# Mutations in a nanobody designed against a GNAT family acetyltransferase

The target was an acetyltransferase (GNAT) family protein from Micromonospora olivasterospora.

Target sequence: MPHERRQESALFRGQRKSIPYGGGALAGRGARPAAEDPARAADRLALWRARHADHAGRYGTWAIEVRATGVVVGTVLLKPLPGRDESVPTDDIEVGWHLHPDSWGHGYATEAARAVVARELAAGAREVWAVESPGNAPSMAVARRLGMAHVGRRTDWYGGEELEAFVLRAGG

Starting nanobody, numbered sequentially along the chain: EVQLQASGGGLVQAGGSLRLSCAASRSIANKFSLGWYRQAPGKQRELVASIIGGDITNYPDSVKGRFAISRDNAENTVYLQMNSLKPEDTAVYYCNTRLSPNIAFWGQGTQVTVSS

The two are predicted to dock like this:
Amino acid sequence: MPHERRQESALFRGQRKSIPYGGGALAGRGARPAAEDPARAADRLALWRARHADHAGRYGTWAIEVRATGVVVGTVLLKPLPGRDESVPTDDIEVGWHLHPDSWGHGYATEAARAVVARELAAGAREVWAVESPGNAPSMAVARRLGMAHVGRRTDWYGGEELEAFVLRAGG
Amino acid sequence: EVQLQASGGGLVQAGGSLRLSCAASRSIANKFSLGWYRQAPGKQRELVASIIGGDITNYPDSVKGRFAISRDNAENTVYLQMNSLKPEDTAVYYCNTRLSPNIAFWGQGTQVTVSS
């Protein structure tokens, strides 16, 4: 295989773009619903953190950097999806991506997202989700290139926002 | 549905200053990003300022040193301070927030016109 083909591919770096939900789970900074009893929300968050302790190193937000040039072209993330009330995250795991417009058309988002999803599935996850604004055709095209099935519009996440949902299931 | 309302635009002489405000209908504290963009007639919309991960700000070279993005989480408001304005800064300015990289909401624009 030509050495130059590897140098044109993008890879992600974990450290610069990590957007934590706190120390390996959603820390309680700012993530509280207006209507829920704070003591019950704290109990549910503690249980969620216990279930997700082993994921700590695999959640994150990373820069996508082109190897050949060192140029950062975008962002890829893997994290739990927030639910309708957002005080406690769901057990659903999302992959997300965003490229600077000048970097479109080179497959960088697909390459970075594929690597992150493959790692998560190899670690034992049963499925990974991508959720999109309605009408976000470029992002939905990436989801399809990843082999994800479009399951329609859902309101399960991000405070009940109506989103186009895609899923990739292990062994599928 | 995050509703965003941008305001504070207007006519200003070159060298002047304006502060744009963007009121959000929901908390901005835990969003993936907050941003200001502009679009001049016949041009593509371009980023002029962003906050990523709560603290990391980014500016293109064309406005760096002259524009500053900030926020007030208690008031759910994002600001753009624009100083040393030039005629080439004339554009419609838009604020946005991203809940995740793939999920963005945009405000209606506010016109900024810089006269020579």

All structures and binding outcomes were computed, and none was measured experimentally.

1. The first candidate carried p.Leu99Lys/p.Asn102Leu in the binder's CDR3. Leu99 had rested on target Tyr158, while Asn102 had hydrogen-bonded to target Trp97, Glu132, Ser133, Asn136 and Ser139. Predicted binding was essentially unchanged, and the starting design was kept. Lys99 added a salt bridge to target Glu86, and Leu102 packed against target Gly96, Trp97, Val131 and Glu132, keeping only the backbone bond to Ser133. Binder Arg26 lost its salt bridge to target Glu161, so gains and losses may have cancelled.

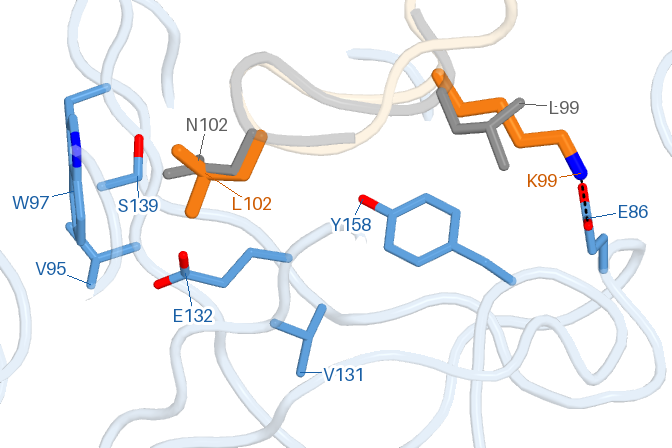
The p.Leu99Lys/p.Asn102Leu sites, with old side chains gray, new ones orange, and target residues including Glu86, Glu132 and Tyr158 blue. The close-ups each come from a single predicted structure, whose polar contacts are dashed; a bond that most other predictions lack is treated as absent in the text.

2. In p.Arg26Phe/p.Ile103Leu, the mutations replaced the CDR1 arginine paired with target Glu161 and a CDR3 isoleucine lying against target Val131, Glu132, Tyr158 and Leu163. Predicted affinity fell sharply. No reliable complex was obtained; either the lost charge pair or the altered side-chain branching could have been responsible.

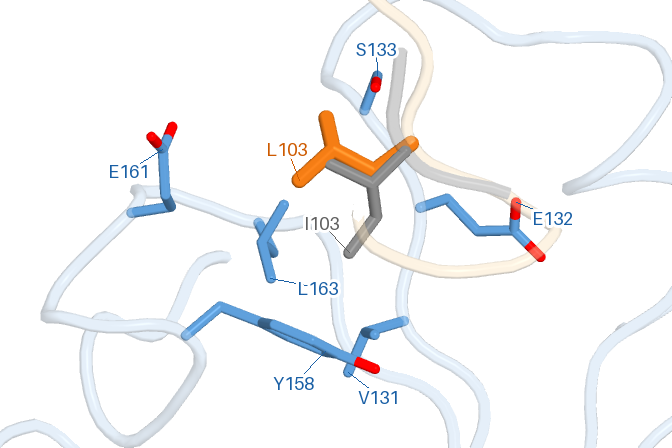
Mutation p.Ile103Leu among target Val131, Glu132, Tyr158 and Leu163.

3. Candidate p.Ile52Ser/p.Ile56Gln changed two CDR2 isoleucines, neither in steady contact with the target. It was expected to be a much weaker binder. Its position on the target was uncertain, and the starting contacts did not explain the loss.

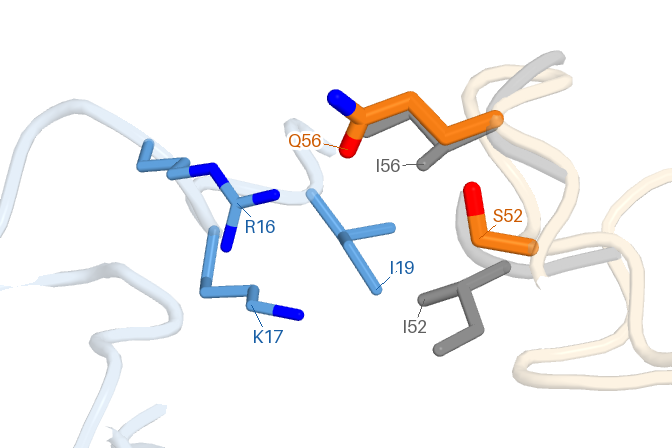
Mutations p.Ile52Ser/p.Ile56Gln, overlaid on the earlier design's pose, near target Arg16, Lys17 and Ile19.

4. Candidate p.Gly53Leu/p.Thr57Lys also changed two CDR2 residues without steady target contacts. Predicted binding was improved, and this became the best design so far. Leu53 packed against target Lys17 and Thr61, whereas Lys57 found no lasting partner. Added nonpolar contact was a plausible cause, although the mutations were not tested separately. In this design, binder Asp55 and Ile56 also engaged target Lys17.

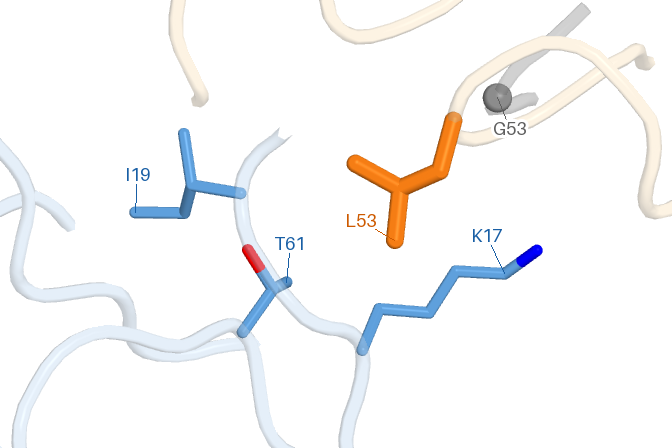
Mutation p.Gly53Leu beside target Lys17, Ile19 and Thr61.

5. On that background, p.Asp55Trp/p.Phe105Asn replaced the aspartate salt-bridged to target Lys17 and a CDR3 phenylalanine resting on target Glu161. Predicted binding was greatly reduced. The binder could not be placed with confidence, perhaps because a charge pair and an aromatic contact had been removed together.

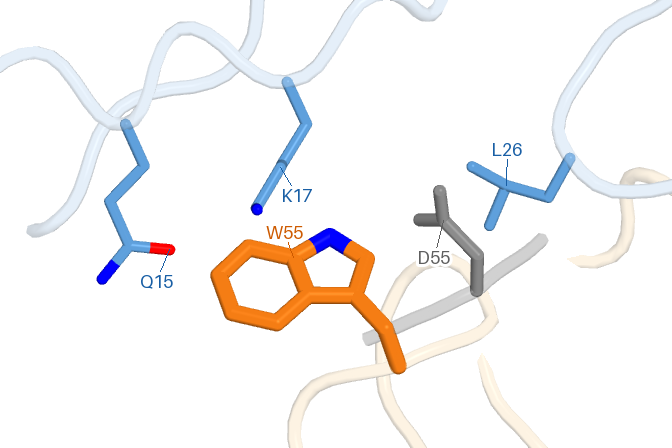
Mutation p.Asp55Trp with target Gln15, Lys17 and Leu26.

6. Candidate p.Asp55Gly/p.Ser100Lys altered the same aspartate, along with a CDR3 serine that touched target Tyr158. The pair was expected to reduce affinity severely. No dependable binding mode emerged. Both Asp55 replacements removed the charge facing target Lys17, but a long lysine at binder position 100 may also have fitted poorly.

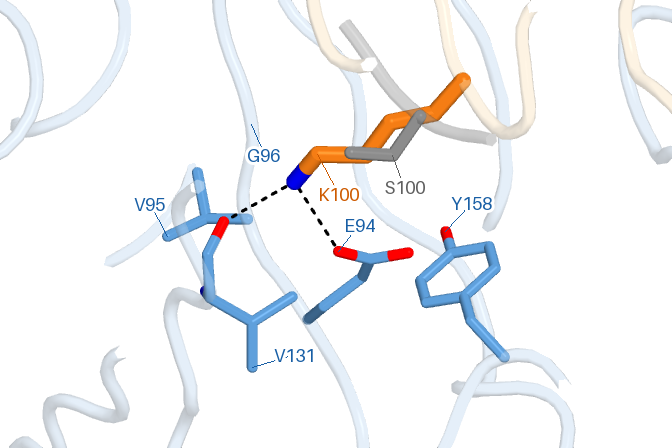
Mutation p.Ser100Lys near target Glu94, Val131 and Tyr158.

7. Mutations p.Leu99Arg/p.Asn102Met replaced the leucine on target Tyr158 and the asparagine whose hydrogen-bond partners included target Glu132 and Ser139. Predicted affinity stayed about level, and candidate 4 remained the best design so far. Arg99 formed a salt bridge with target Glu86 and a hydrogen bond to the Tyr158 backbone. Met102 lay against target Gly96, Trp97, Ala130, Glu132 and Ser139. As in candidate 1, binder Arg26 lost its bridge to target Glu161, suggesting that a positive charge at position 99 competed with it for this acidic region.

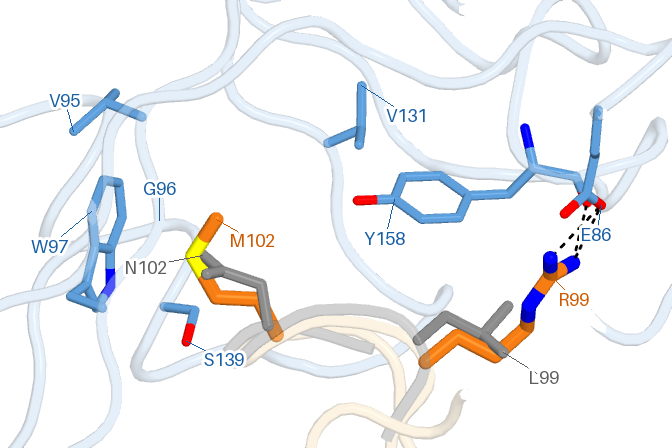
Mutations p.Leu99Arg/p.Asn102Met with target Glu86, Trp97, Ser139 and Tyr158.

8. Candidate p.Pro101Ile/p.Phe105His changed the CDR3 proline seated on target Leu77, Gly96, Trp97 and His98, and the phenylalanine on target Glu161. Predicted affinity fell steeply. Ile101 reached target Thr75 and His105 hydrogen-bonded to Glu161, but the binder shifted. Its Glu1, Arg98 and Asn102 lost interactions with target Glu161, His98 and Ser133, respectively. The rigid proline may have held the loop in a shape that supported them.

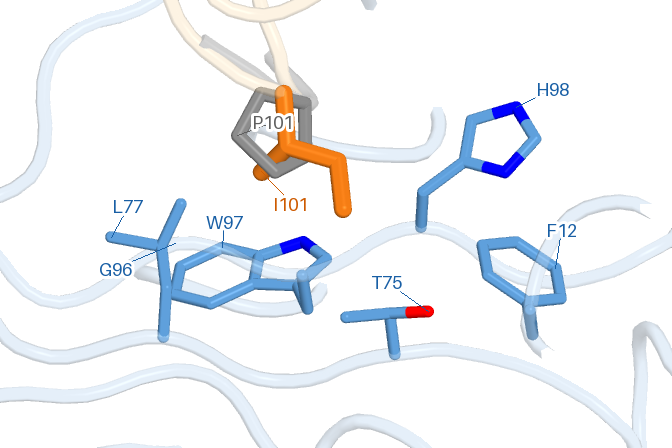
Mutation p.Pro101Ile against target Thr75, Leu77, Trp97 and His98.

9. In p.Arg26Leu/p.Ser100Ala, the original arginine had by now paired with both target Glu86 and Glu161, and the serine had touched target Tyr158. This candidate was expected to be a far weaker binder. It gave no trustworthy complex, like the earlier candidate lacking Arg26. That pattern suggested a need for positive charge here, although a contribution from Ala100 could not be excluded.

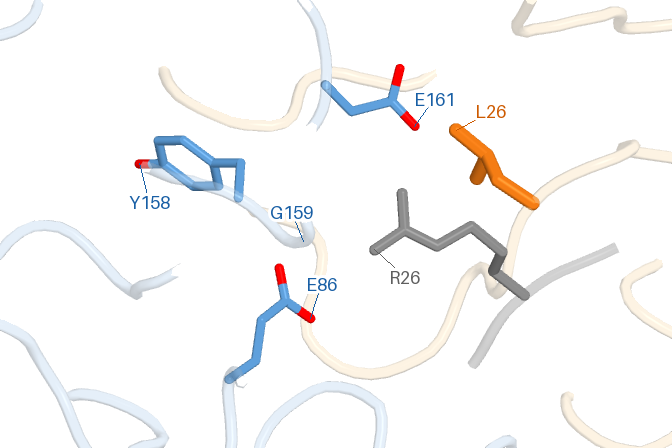
Mutation p.Arg26Leu facing target Glu86, Tyr158 and Glu161.

10. Candidate p.Asn30Gly/p.Ile56Leu replaced a CDR1 asparagine that grazed target Ala25 and the isoleucine against target Lys17. Predicted binding was about the same, and neither mutation was kept. The binder moved, bringing Leu56 onto target Phe12 while Leu53 left Lys17, and Gly30 made no steady contact. One nonpolar contact appeared to have been traded for another.

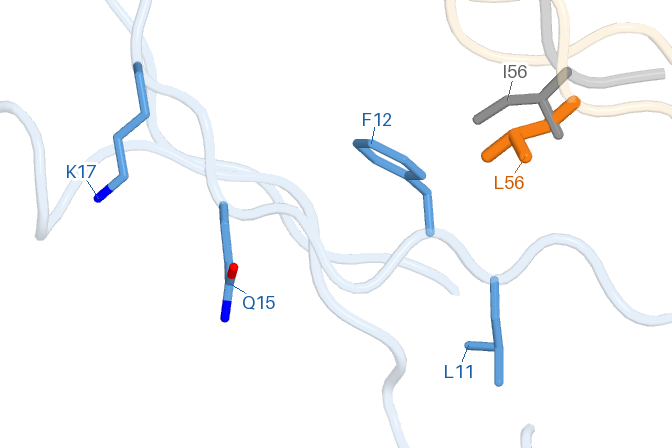
Mutation p.Ile56Leu near target Phe12, Gln15 and Lys17.

11. Candidate p.Ile56Leu/p.Leu99His altered the residues resting on target Lys17 and Tyr158, respectively. Predicted binding was strongly reduced. Leu56 only brushed target Arg16, and His99 stayed on Tyr158. Binder Asn102 gained packing against target Trp97, but binder Glu1 lost its backbone bond to target Glu161. Since Leu56 had been tolerated in candidate 10, histidine was the likelier cause, though the contacts did not explain so large a loss.

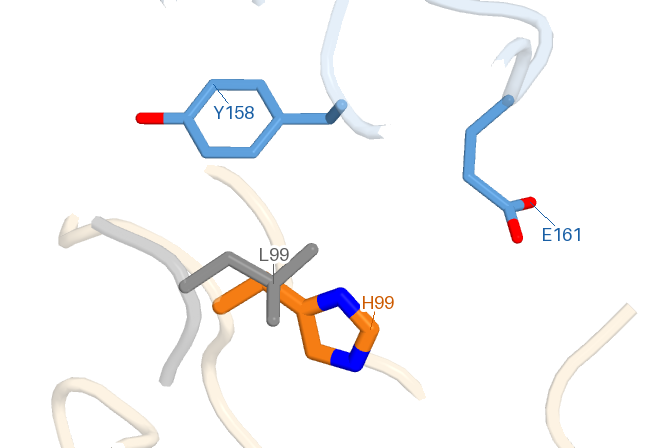
Mutation p.Leu99His beside target Tyr158 and Glu161.

12. Mutations p.Leu99Gln/p.Phe105Tyr put more polar side chains in place of those contacting target Tyr158 and Glu161. Predicted affinity fell. Both contacts persisted, and Tyr105 added a hydrogen bond to Glu161, but the binder shifted and its Leu53 separated from target Lys17. The extra bond may not have repaid the cost of removing polar groups from water.

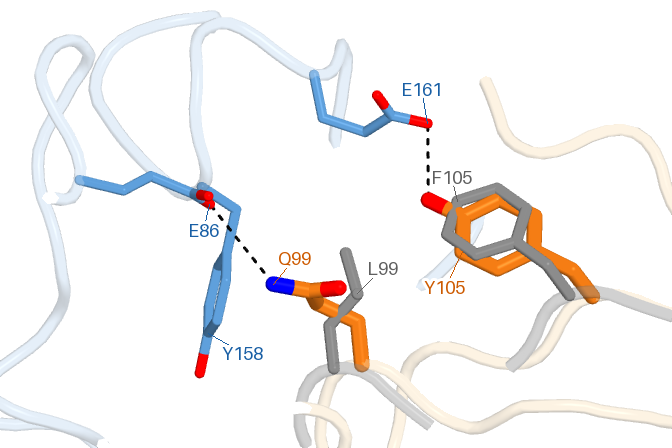
Mutations p.Leu99Gln/p.Phe105Tyr with target Glu86, Tyr158 and Glu161.

13. Candidate p.Phe32Glu/p.Phe105Gln replaced two aromatic residues, one in CDR1 against target Thr75 and the other against target Glu161. It was expected to be a weaker binder. Both new side chains made only glancing contacts. The repositioned binder gained packing against target Trp62, Thr75 and His100, but lost the links from its Glu1 and Arg26 to Glu161 and from its Ile103 to target Val131. One or both rings probably helped to seat it.

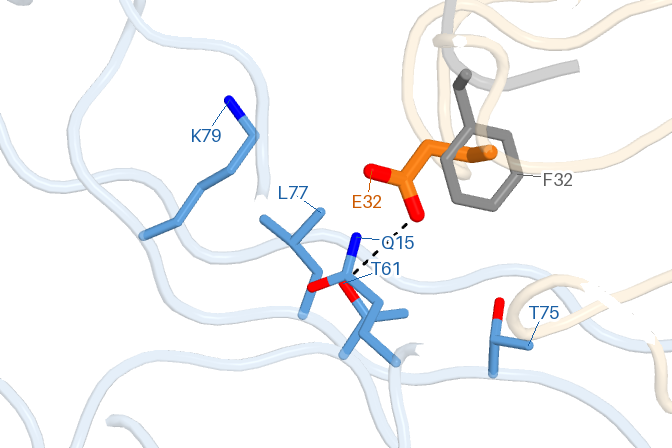
Mutation p.Phe32Glu near target Thr61, Thr75, Leu77 and Lys79.

14. In p.Leu99His/p.Ser100Ile, both original residues had touched target Tyr158. The mutations were expected to reduce affinity greatly, and the bound arrangement could not be established. Both His99 candidates and every Ser100 replacement had now fared badly. Because the latter included alanine, bulk alone was an unlikely explanation; the serine hydroxyl may have supported the loop's shape.

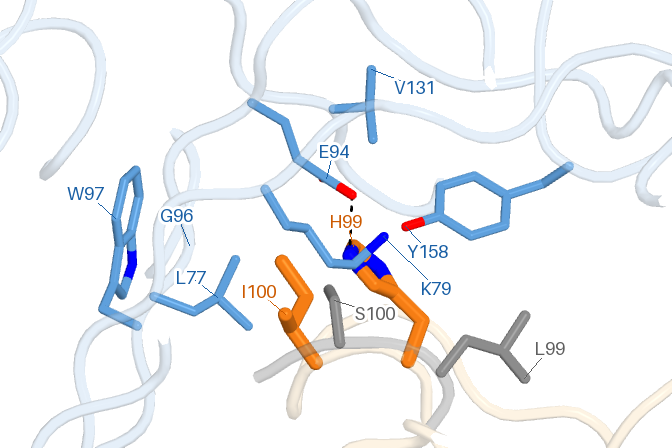
Mutations p.Leu99His/p.Ser100Ile with target Glu94, Val131 and Tyr158.

15. Candidate p.Ser27Asp/p.Pro101Ile changed a CDR1 serine in marginal contact with target Arg29 and the proline on target Leu77 and Gly96 to His98. Predicted affinity fell substantially. Asp27 had no steady partner, while Ile101 kept the proline's contacts and added target Thr75. The binder shifted, gaining a bond from Ser100 to target Glu94 but pulling Leu53 off target Lys17. As in candidate 8, binder Arg98 lost its packing on His98 and Asn102 its backbone bond to target Ser133, again suggesting a structural role for proline.

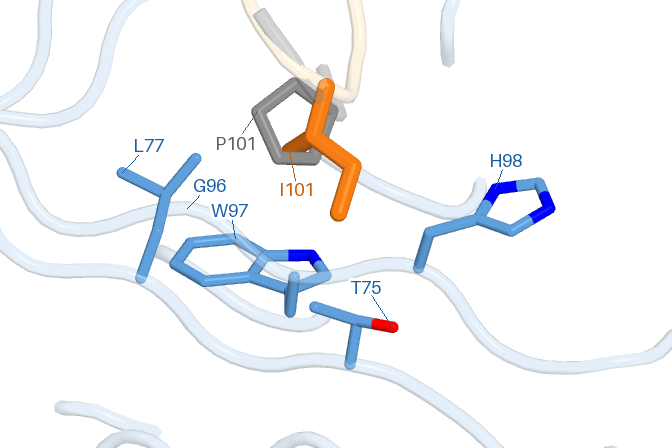
Mutation p.Pro101Ile among target Thr75, Leu77, Gly96 and His98.

16. Mutations p.Asn30Gln/p.Asn102Ile replaced the asparagine grazing target Ala25 and the one hydrogen-bonded around target Glu132. Predicted binding was markedly reduced, and no credible placement was found. Leucine and methionine had been tolerated at binder position 102, so lost polarity seemed insufficient as an explanation. Isoleucine's branch next to the backbone may have crowded the site, though Gln30 could also have contributed.

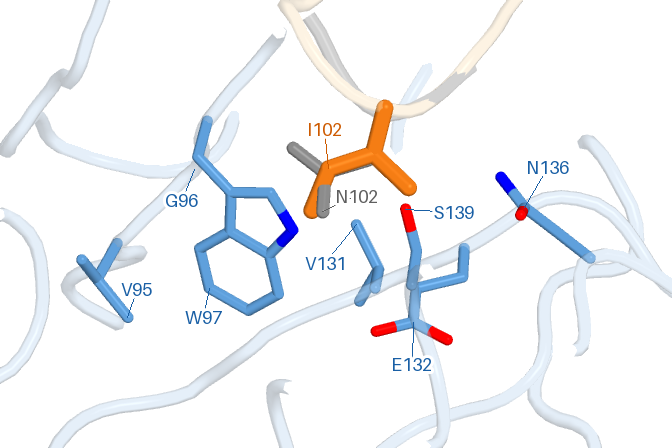
Mutation p.Asn102Ile with target Trp97, Glu132, Asn136 and Ser139.

17. Candidate p.Asn102Met/p.Ala104Glu changed the same CDR3 asparagine and an alanine whose backbone bonded to target Ser133. Predicted affinity rose, and both mutations were kept. With the binder shifted, Met102 packed against target Gly96, Trp97, Glu132 and Ser139 while retaining backbone bonds to Ser133 and Asn136. Glu104 preserved the alanine's bond. Unlike in candidate 7, binder Arg26 stayed paired with target Glu161, which may have let the methionine's packing yield a net gain. The effect of Glu104 was not isolated.

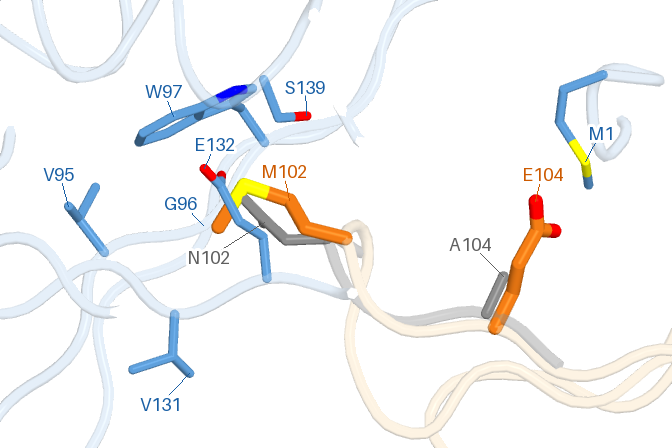
Mutations p.Asn102Met/p.Ala104Glu near target Gly96, Trp97, Glu132 and Ser139.

The best design overall was candidate 17, carrying p.Gly53Leu/p.Thr57Lys/p.Asn102Met/p.Ala104Glu. It was expected to be a much stronger binder than the starting nanobody, although its interface was modelled with only moderate confidence.

Final sequence: EVQLQASGGGLVQAGGSLRLSCAASRSIANKFSLGWYRQAPGKQRELVASIILGDIKNYPDSVKGRFAISRDNAENTVYLQMNSLKPEDTAVYYCNTRLSPMIEFWGQGTQVTVSS

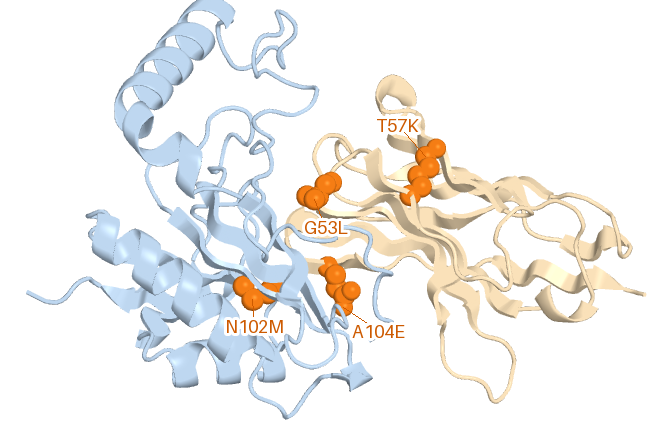
The whole final complex, with the target pale blue, the binder pale orange, and side chains that differ from the start as orange spheres.

Because mutations came in pairs, the preferences of single positions remained inferences. The predictions favored a CDR3 with Leu99 and a small polar Ser100 on target Tyr158, and a rigid Pro101 against target Leu77, Trp97 and His98. Nonpolar Ile103 lay against target Val131 and Leu163, and aromatic Phe105 on target Glu161. At binder position 102, a flexible, unbranched methionine did best when paired with Glu104, with both backbones bonded to target Ser133.

Outside CDR3, the predictions favored positive charge facing target Glu86 and Glu161, supplied by binder Arg26, with Lys31 also pairing with Glu86 in the final model. They also favored aromatic Phe32 on target Thr75 and Leu77, and a CDR2 with nonpolar Leu53 and Ile56 against target Lys17 and acidic Asp55 retained. Changes to avoid in the binder, on this computed evidence, were replacing Arg26, Asp55, Ser100, Pro101 or Phe105, and introducing His99 or Ile102. Added salt bridges or hydrogen bonds brought no predicted gain when existing contacts were lost along with them.